# Fitting an antibody to a molybdopterin synthase sulfur carrier subunit

The target, the molybdopterin synthase sulfur carrier subunit from Bacteroidota, presented a site where acidic side chains lay among nonpolar ones. Covering nonpolar surface is generally favorable, but stripping water from charges is costly, and an antibody Fv had to balance the two. All structures and outcomes here were computed, and none was measured experimentally.

Target sequence: MGSVEHKFKVLAFGMIAEKLKTSELELEGIPSTEVLKGYLFQQYPEIKDTKFSISVNRKQVKGDSPIPNEAEVALLPPFSGG

Starting antibody: VH: QVQLQESGPGLVKPSETLSLTCTVSGFTSSKLAIHWVRQAPGKGLEWLGVIDTDGSPTYNTPFTSRLTISVDTSKNQFSLKLSSVTAADTAVYYCAREIAFALYHWGQGTLVTVSS VL: EIVLTQSPDFQSVTPKEKVTITCRASQSVDLNLHWYQQKPDQSPKLLIKHIRYLVDGIPSRFSGSGSGTDFTLTINSLEAEDAATYYCQQSYSTPWTFGQGTKLEIK

Backbone model:
Amino acid sequence: MGSVEHKFKVLAFGMIAEKLKTSELELEGIPSTEVLKGYLFQQYPEIKDTKFSISVNRKQVKGDSPIPNEAEVALLPPFSGG
Amino acid sequence: QVQLQESGPGLVKPSETLSLTCTVSGFTSSKLAIHWVRQAPGKGLEWLGVIDTDGSPTYNTPFTSRLTISVDTSKNQFSLKLSSVTAADTAVYYCAREIAFALYHWGQGTLVTVSS
Amino acid sequence: EIVLTQSPDFQSVTPKEKVTITCRASQSVDLNLHWYQQKPDQSPKLLIKHIRYLVDGIPSRFSGSGSGTDFTLTINSLEAEDAATYYCQQSYSTPWTFGQGTKLEIK
Repeated sequence: MGSVEHKFKVLAFGMIAEKLKTSELELEGIPSTEVLKGYLFQQYPEIKDTKFSISVNRKQVKGDSPIPNEAEVALLPPFSGG
Repeated sequence: QVQLQESGPGLVKPSETLSLTCTVSGFTSSKLAIHWVRQAPGKGLEWLGVIDTDGSPTYNTPFTSRLTISVDTSKNQFSLKLSSVTAADTAVYYCAREIAFALYHWGQGTLVTVSS
Repeated sequence: EIVLTQSPDFQSVTPKEKVTITCRASQSVDLNLHWYQQKPDQSPKLLIKHIRYLVDGIPSRFSGSGSGTDFTLTINSLEAEDAATYYCQQSYSTPWTFGQGTKLEIK
């Protein structure tokens, strides 16, 4: 049965939420943070010009990182976590 | 859990319009993006196009003049019409559901033969 | 349009051997490269998504690797049930395209 996918929540803040037209997305089938960035850039081209950092379960990540099932992923403005 | 079923006539005469329906069940919500892919006997897979429940289709270039992909969101039914068919259009036609740019769920396919 | 070229077109292999299938893209596809298995008279089945992520329910003997334009599907210890045609597919840009396929048979 092909119903077991990576399901997780994305929280967006500041300008990013404005460009996504939402502060929260539920996504599936995205296994890593670089895949997530590619997905978001194709679905929401306006965010390509917006710098942001990514946290996974409240831990800021650099480079391509796995996204666990049912994770909480935050898209943060570059000055929010300092 | 998600199930896709293609249906339509198996035989179509040359120059006529091939018409297929894909019925999607077993999903809970969210946008639904359905792709159409075909495979001529003994050949590889050929992407035809995609539509989501927002109703904006995208077509593979050689088919833009003959292909119409549409959706009836009240029935979760996706339709494919290919006009002016020839023997080269004989193939198994699949519908497939996309999740994050990968085609996860495929229908079983339906063979369409174009013949007098 | 992005052309995907697979190699080899056909391979006859002995059970338990390691099998490698390559896919070369005519331009970068980033992480949007996927692998499908198609057994005779069946629909394609997604094996590996986004280069290297194994789909749930697929045996761990399958793996994927690569980057940019060069990608590899590996079957570490071939089982008889793995006889099938394998396709790579890019979803980086429309039109989406598939490789021409690699048919594996059991000796």

Numbering runs sequentially along each chain. Each step altered the baseline, meaning the best design so far.

## Step 1: heavy Y104V

Heavy Tyr104, in CDR-H3, rested against target Glu5. Put simply, Y104V made the antibody stick more tightly in the prediction, and it was kept.

Valine preserved that contact, while heavy Ala100, Phe101 and His105 reached target Tyr39, Gln43 and Gly2, respectively. A smaller side chain may have let the loop settle closer.

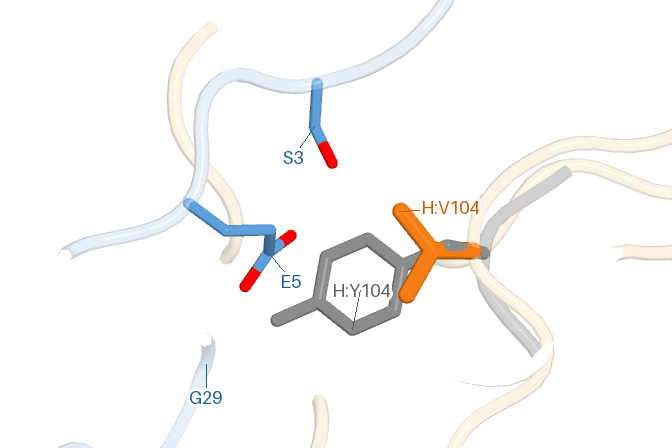
Heavy Y104V, with the old side chain gray, the new one orange, and target Ser3, Glu5 and Gly29 blue. These views use one predicted model apiece and draw its polar contacts as dashes; the text follows the consensus of the predictions, so the two can differ.

## Step 2: light Y53F and Y92R

Light Tyr53, in CDR-L2, lay on target Pro31 and Ser32 and hydrogen-bonded to Ser32 and Asp64. The backbone of light Tyr92, in CDR-L3, bonded to target Gln42. Following these swaps, predicted binding strengthened, and both joined the baseline.

Phenylalanine kept the packing without the hydrogen bonds, and arginine kept the backbone bond. The hydroxyl at light 53 seemed dispensable, though neither swap could be credited alone.

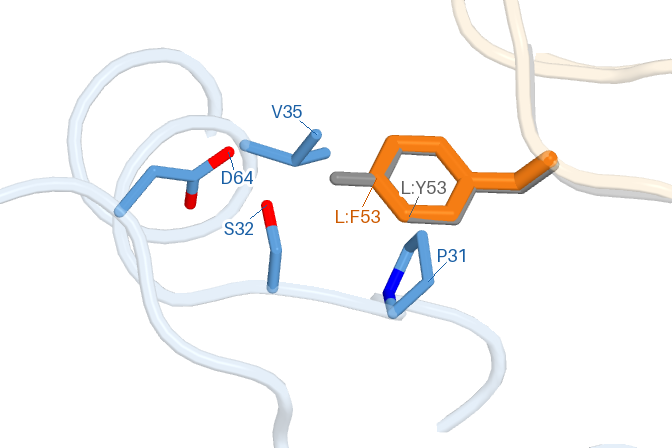
Light Y53F beside target Pro31, Ser32, Val35 and Asp64.

## Step 3: heavy F101L and light F53T

Heavy Phe101, in CDR-H3, touched target Tyr39 and Gln42, while light Phe53 covered target Pro31 and Ser32. Against the target, this variant was predicted to perform far worse than the baseline, and it was dropped.

Leucine kept both contacts, but threonine lost Ser32, and light Arg52 lost its salt bridge to target Asp64. The damage probably centered on CDR-L2.

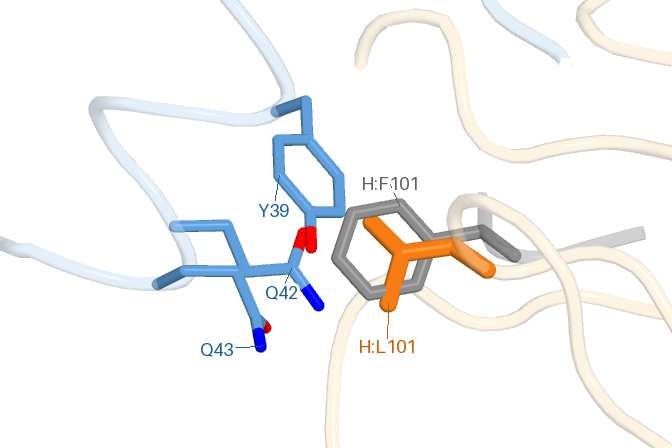
Heavy F101L beside target Tyr39, Gln42 and Gln43.

## Step 4: heavy V104A and light K49D

Heavy Val104 touched target Glu5. Light Lys49, a framework residue, formed a salt bridge with that glutamate and hydrogen-bonded to target Gly29's backbone. In short, the pair loosened predicted binding and was discarded.

The pose shifted, alanine met target Val4, and aspartate made neither of lysine's bonds. Placing an acid near Glu5 plausibly replaced attraction with repulsion.

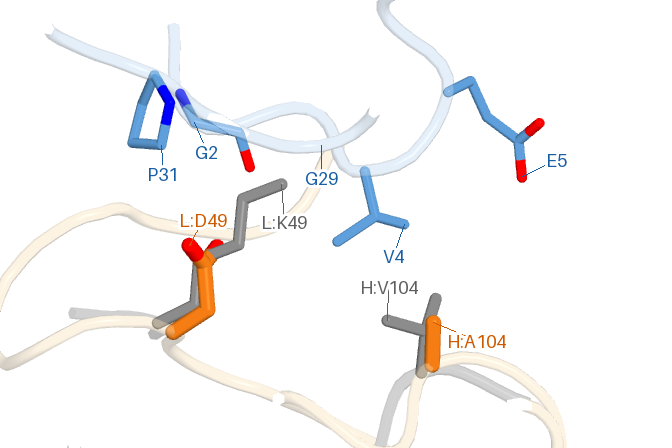
Light K49D and heavy V104A near target Val4, Glu5, Gly29 and Pro31.

## Step 5: heavy A100K and light L31H

Heavy Ala100, in CDR-H3, sat against target Ile30 and Tyr39; light Leu31, in CDR-L1, met target Glu34 and Val35. After these swaps, computed binding was far weaker, so the baseline stood.

No reliable pose emerged, leaving no contacts to interpret. Lysine may have been too large for alanine's space.

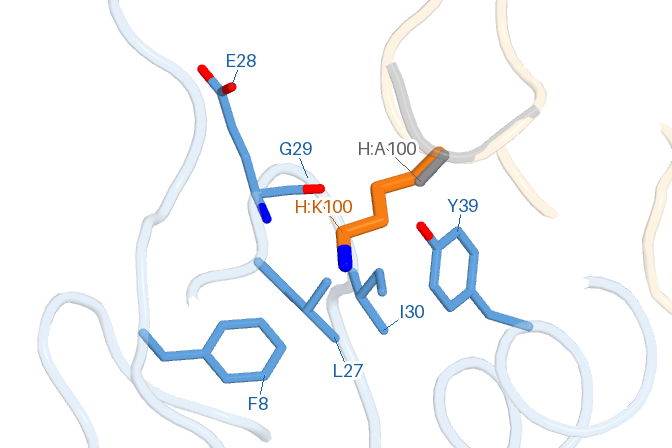
Heavy A100K overlaid on the earlier pose, near target Glu28, Ile30 and Tyr39.

## Step 6: heavy F101L and light V55M

Heavy Phe101 still touched target Tyr39 and Gln42, whereas light Val55, in CDR-L2, had no consistent partner. This variant outperformed the baseline in the prediction and replaced it.

Leucine retained Tyr39, methionine grazed target Ser3 and Glu5, and light Lys49 gained contact with target Pro31. Leucine was evidently tolerated, making light F53T the likelier culprit in step 3.

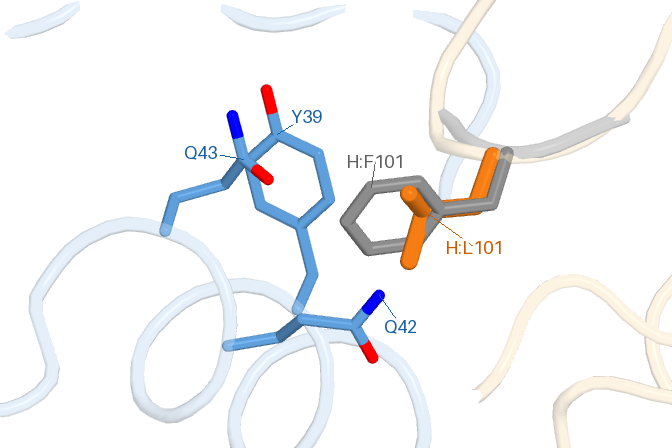
Heavy F101L with target Tyr39, Gln42 and Gln43.

## Step 7: heavy V104Y and light M55N

Heavy Val104 and light Met55 both brushed target Ser3 and Glu5. Put simply, swapping them made the modelled antibody stick less tightly, and neither change was kept.

Tyrosine lay against Glu5 and bonded to target Gly29's backbone, while light Lys49 lost its Gly29 bond and Pro31 contact. Asparagine only skimmed Glu5. The ring may have displaced the lysine.

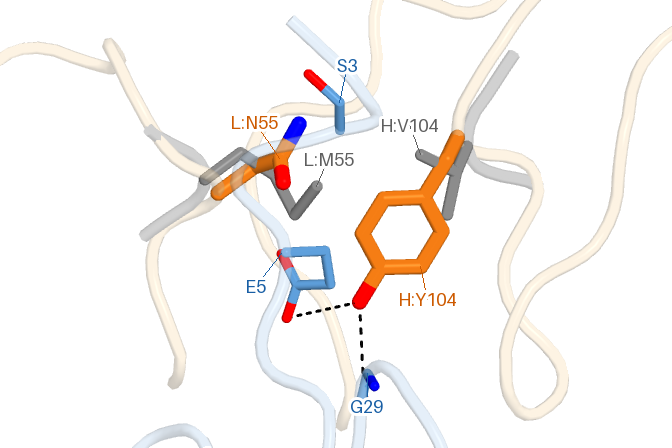
Heavy V104Y and light M55N near target Ser3, Glu5 and Gly29.

## Step 8: heavy T28Q and L101Q

Heavy Thr28, in CDR-H1, hydrogen-bonded to target Lys7, and heavy Leu101 leaned on target Tyr39. Following these swaps, the antibody was expected to bind more weakly, so the baseline remained.

Heavy Gln101 kept Tyr39 and bonded to target Gln42, but light Ser91 lost its backbone bond to that residue. The Lys7 bond also vanished. The new bond apparently failed to repay these losses.

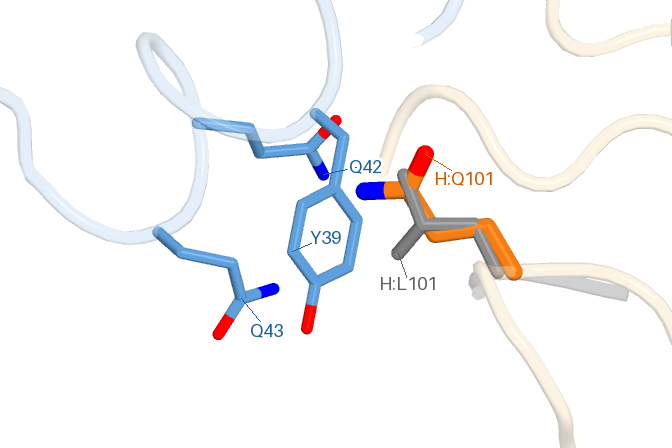
Heavy L101Q beside target Tyr39, Gln42 and Gln43.

## Step 9: heavy T28K and light F53V

Heavy Thr28 bonded to target Lys7, while light Phe53 now spanned target Pro31, Ser32 and Val35. The variant's predicted performance fell far below the baseline's, and it was rejected.

Valine reached only Pro31, and the new lysine found no lasting partner. Reduced packing and repulsion from target Lys7 could both have contributed.

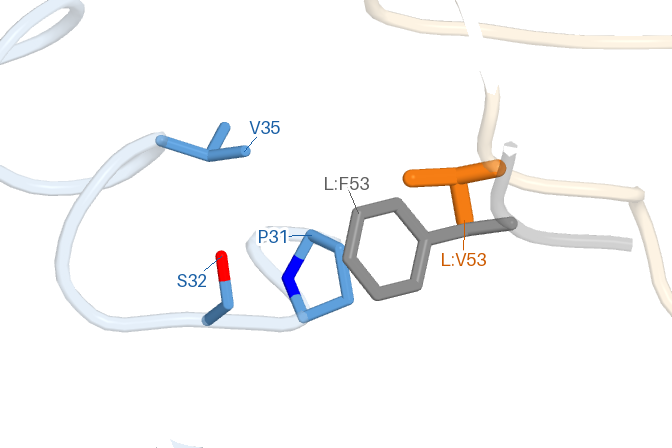
Light F53V beside target Pro31, Ser32 and Val35.

## Step 10: light F53Y and R92Y

Light Phe53 covered target Pro31, Ser32 and Val35, and light Arg92's backbone bonded to target Gln42. In short, restoring both tyrosines loosened predicted binding, and the baseline held.

The backbone bond survived. Light Tyr53 hydrogen-bonded to Ser32 but packed only against Pro31, which light Lys49 no longer touched. Broad packing may have been worth more than the hydroxyl's bond.

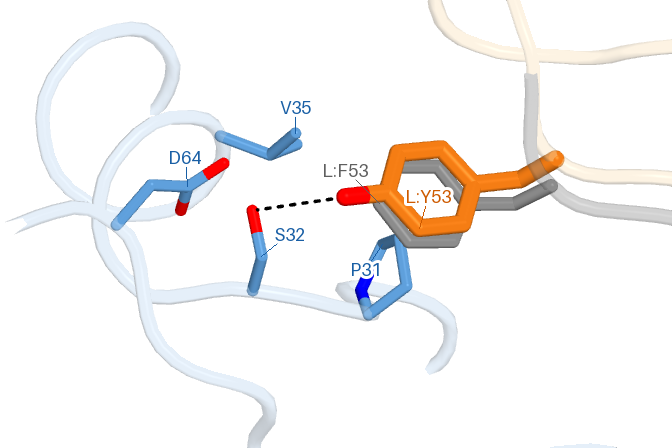
Light F53Y beside target Pro31, Ser32, Val35 and Asp64.

## Step 11: heavy A100M and light F53M

Heavy Ala100 nestled against target Gly29, Ile30 and Tyr39, and light Phe53 covered its usual patch. Following the two methionine swaps, modelled binding was much weaker, and both were dropped.

As in step 5, the pose was uncertain. Both variants enlarged heavy 100, hinting at crowding, although neither isolated that swap.

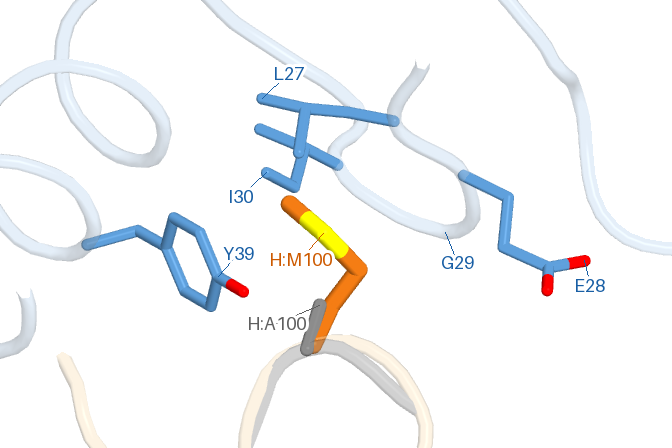
Heavy A100M overlaid on the earlier pose, near target Gly29, Ile30 and Tyr39.

## Step 12: heavy D52H and L103F

Neither heavy Asp52, in CDR-H2, nor heavy Leu103, in CDR-H3, consistently touched the target. This variant was predicted to perform better and became the baseline.

The replacements made no persistent contacts either, so the contacts did not explain the gain.

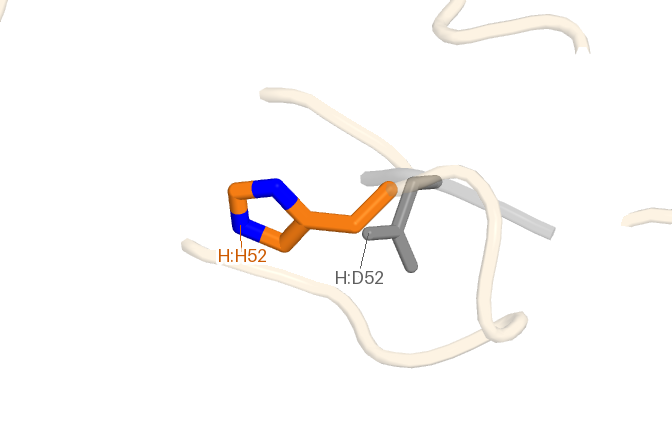
Heavy D52H, with no target residue close enough to draw.

## Step 13: light L31K and K49Y

Light Leu31 rested on target Glu34 and Val35, while light Lys49 engaged target Glu5, Gly29 and Pro31. Put simply, these swaps weakened the computed grip and were set aside.

The new lysine touched only Glu34. Tyrosine kept the Gly29 bond and Pro31 contact and added target Val4, but could not form the salt bridge. Extra packing apparently did not offset the lost charge pair and Val35 contact.

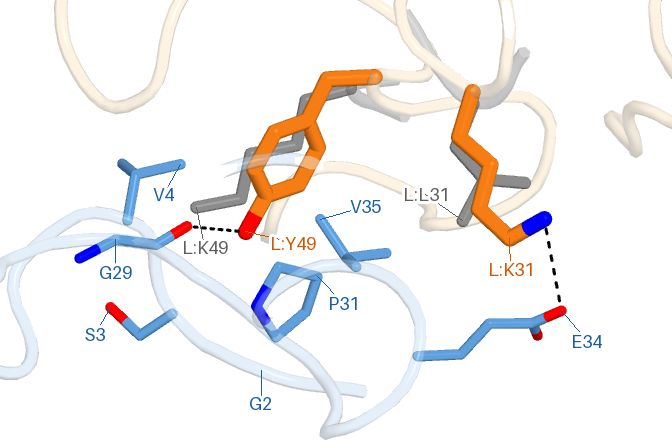
Light K49Y and L31K near target Val4, Gly29, Pro31, Glu34 and Val35.

## Step 14: heavy R97K and L101I

Heavy Arg97, in CDR-H3, formed a salt bridge with target Glu28, and heavy Leu101 touched target Tyr39. After these swaps, predicted binding was far weaker, leaving the baseline unchanged.

Both replacements merely grazed their partners. Lysine is shorter than arginine and isoleucine branches earlier than leucine, so reach and shape probably mattered even with charge and hydrophobicity conserved.

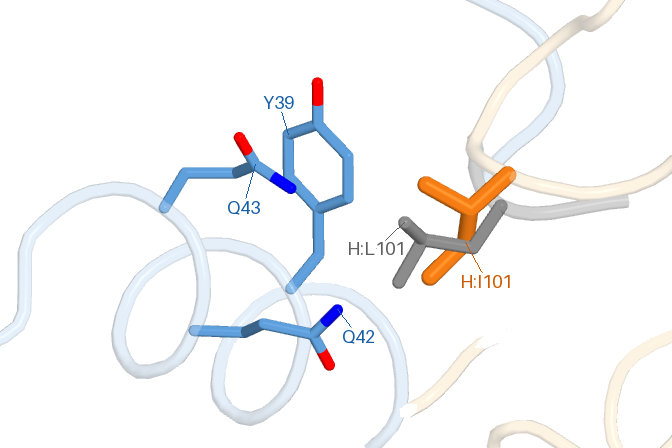
Heavy L101I beside target Tyr39, Gln42 and Gln43.

## Step 15: light F53N

Light Phe53 lay across target Pro31, Ser32 and Val35. Against the target, F53N was predicted to perform worse than the baseline and was not adopted.

Asparagine retained only Pro31. This lone swap gave the cleanest evidence that the patch suited a broad nonpolar ring.

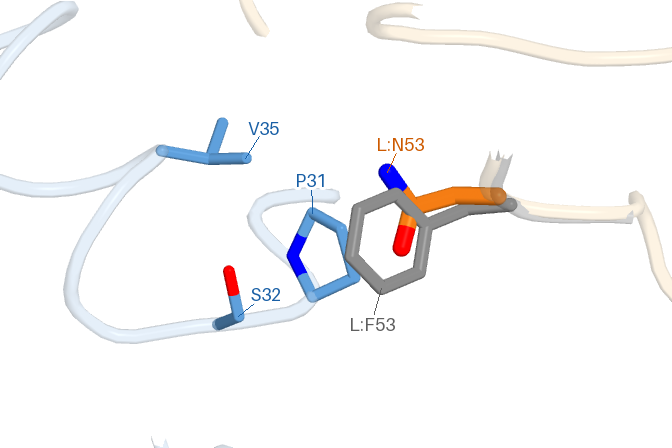
Light F53N beside target Pro31, Ser32 and Val35.

## Step 16: light L31E and H50M

Light Leu31 touched target Glu34 and Val35, sharing the latter with light His50 of CDR-L2. In short, the pair made the modelled antibody stick far less tightly and was discarded.

Methionine kept Val35, but glutamate lost both of leucine's contacts, and heavy Val104 left target Glu5. Repulsion from Glu34 was a plausible cause.

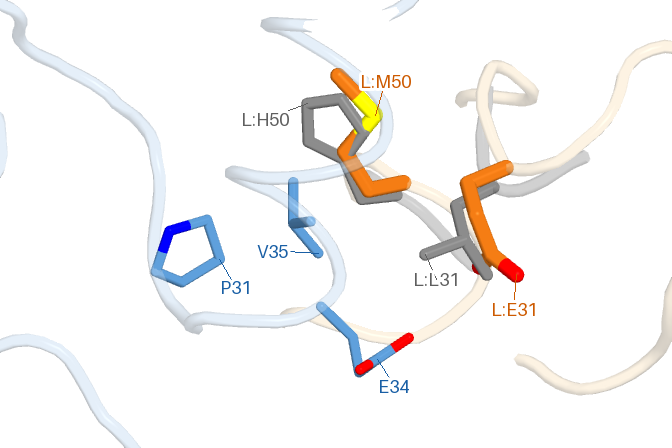
Light H50M and L31E near target Pro31, Glu34 and Val35.

## Step 17: heavy R97Y and light K49N

Heavy Arg97 and light Lys49 paired with target Glu28 and Glu5, respectively. Following these swaps, expected binding weakened, and the baseline stayed.

Both salt bridges disappeared. Heavy Val104 and light Met55 settled onto target Val4, which apparently did not compensate.

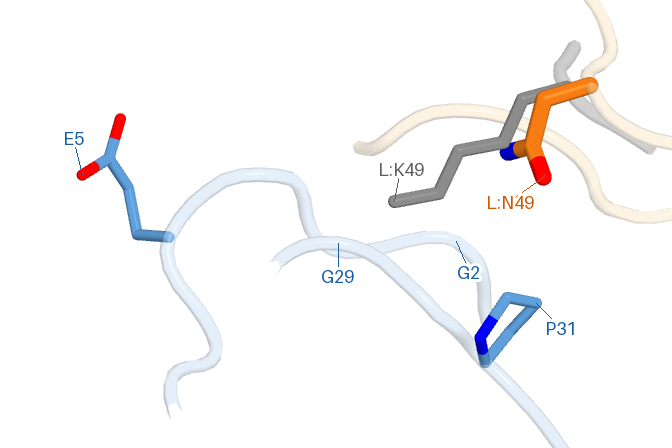
Light K49N near target Gly2, Glu5, Gly29 and Pro31.

## The resulting design

The best design came from step 12, carrying heavy D52H, F101L, L103F and Y104V with light Y53F, V55M and Y92R. It was predicted to bind far better than the start, with a confidently modelled interface.

Final antibody: VH: QVQLQESGPGLVKPSETLSLTCTVSGFTSSKLAIHWVRQAPGKGLEWLGVIHTDGSPTYNTPFTSRLTISVDTSKNQFSLKLSSVTAADTAVYYCAREIALAFVHWGQGTLVTVSS VL: EIVLTQSPDFQSVTPKEKVTITCRASQSVDLNLHWYQQKPDQSPKLLIKHIRFLMDGIPSRFSGSGSGTDFTLTINSLEAEDAATYYCQQSRSTPWTFGQGTKLEIK

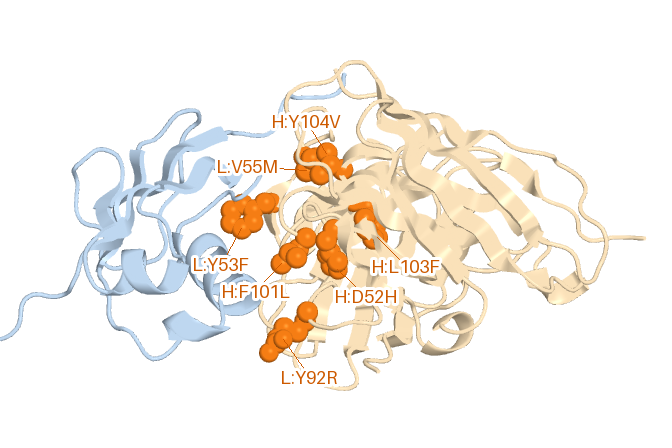
The final complex, with the target pale blue, the antibody pale orange, and side chains differing from the start as orange spheres.

## What this target wants

The predictions favored positive side chains that reached the target's acids: heavy Arg97 to Glu28, light Lys49 to Glu5, and light Arg52 to Asp64. They also favored nonpolar cover, with light Phe53 over target Pro31, Ser32 and Val35, and light Leu31 over Glu34 and Val35. In CDR-H3, the preferred fit was small heavy Ala100 against target Gly29, Ile30 and Tyr39, heavy Leu101 against Tyr39, and compact heavy Val104 beside Glu5. Light Asn32 and the backbones of light Ser91 and Arg92 held target Gln42 through hydrogen bonds.

Most swaps came in pairs, so individual preferences remained inferences. With that caution, the predictions argued against bulk at heavy 100 or 104, isoleucine or glutamine at heavy 101, charge at light 31, small or polar residues at light 53, and replacing heavy Thr28, heavy Arg97 or light Lys49.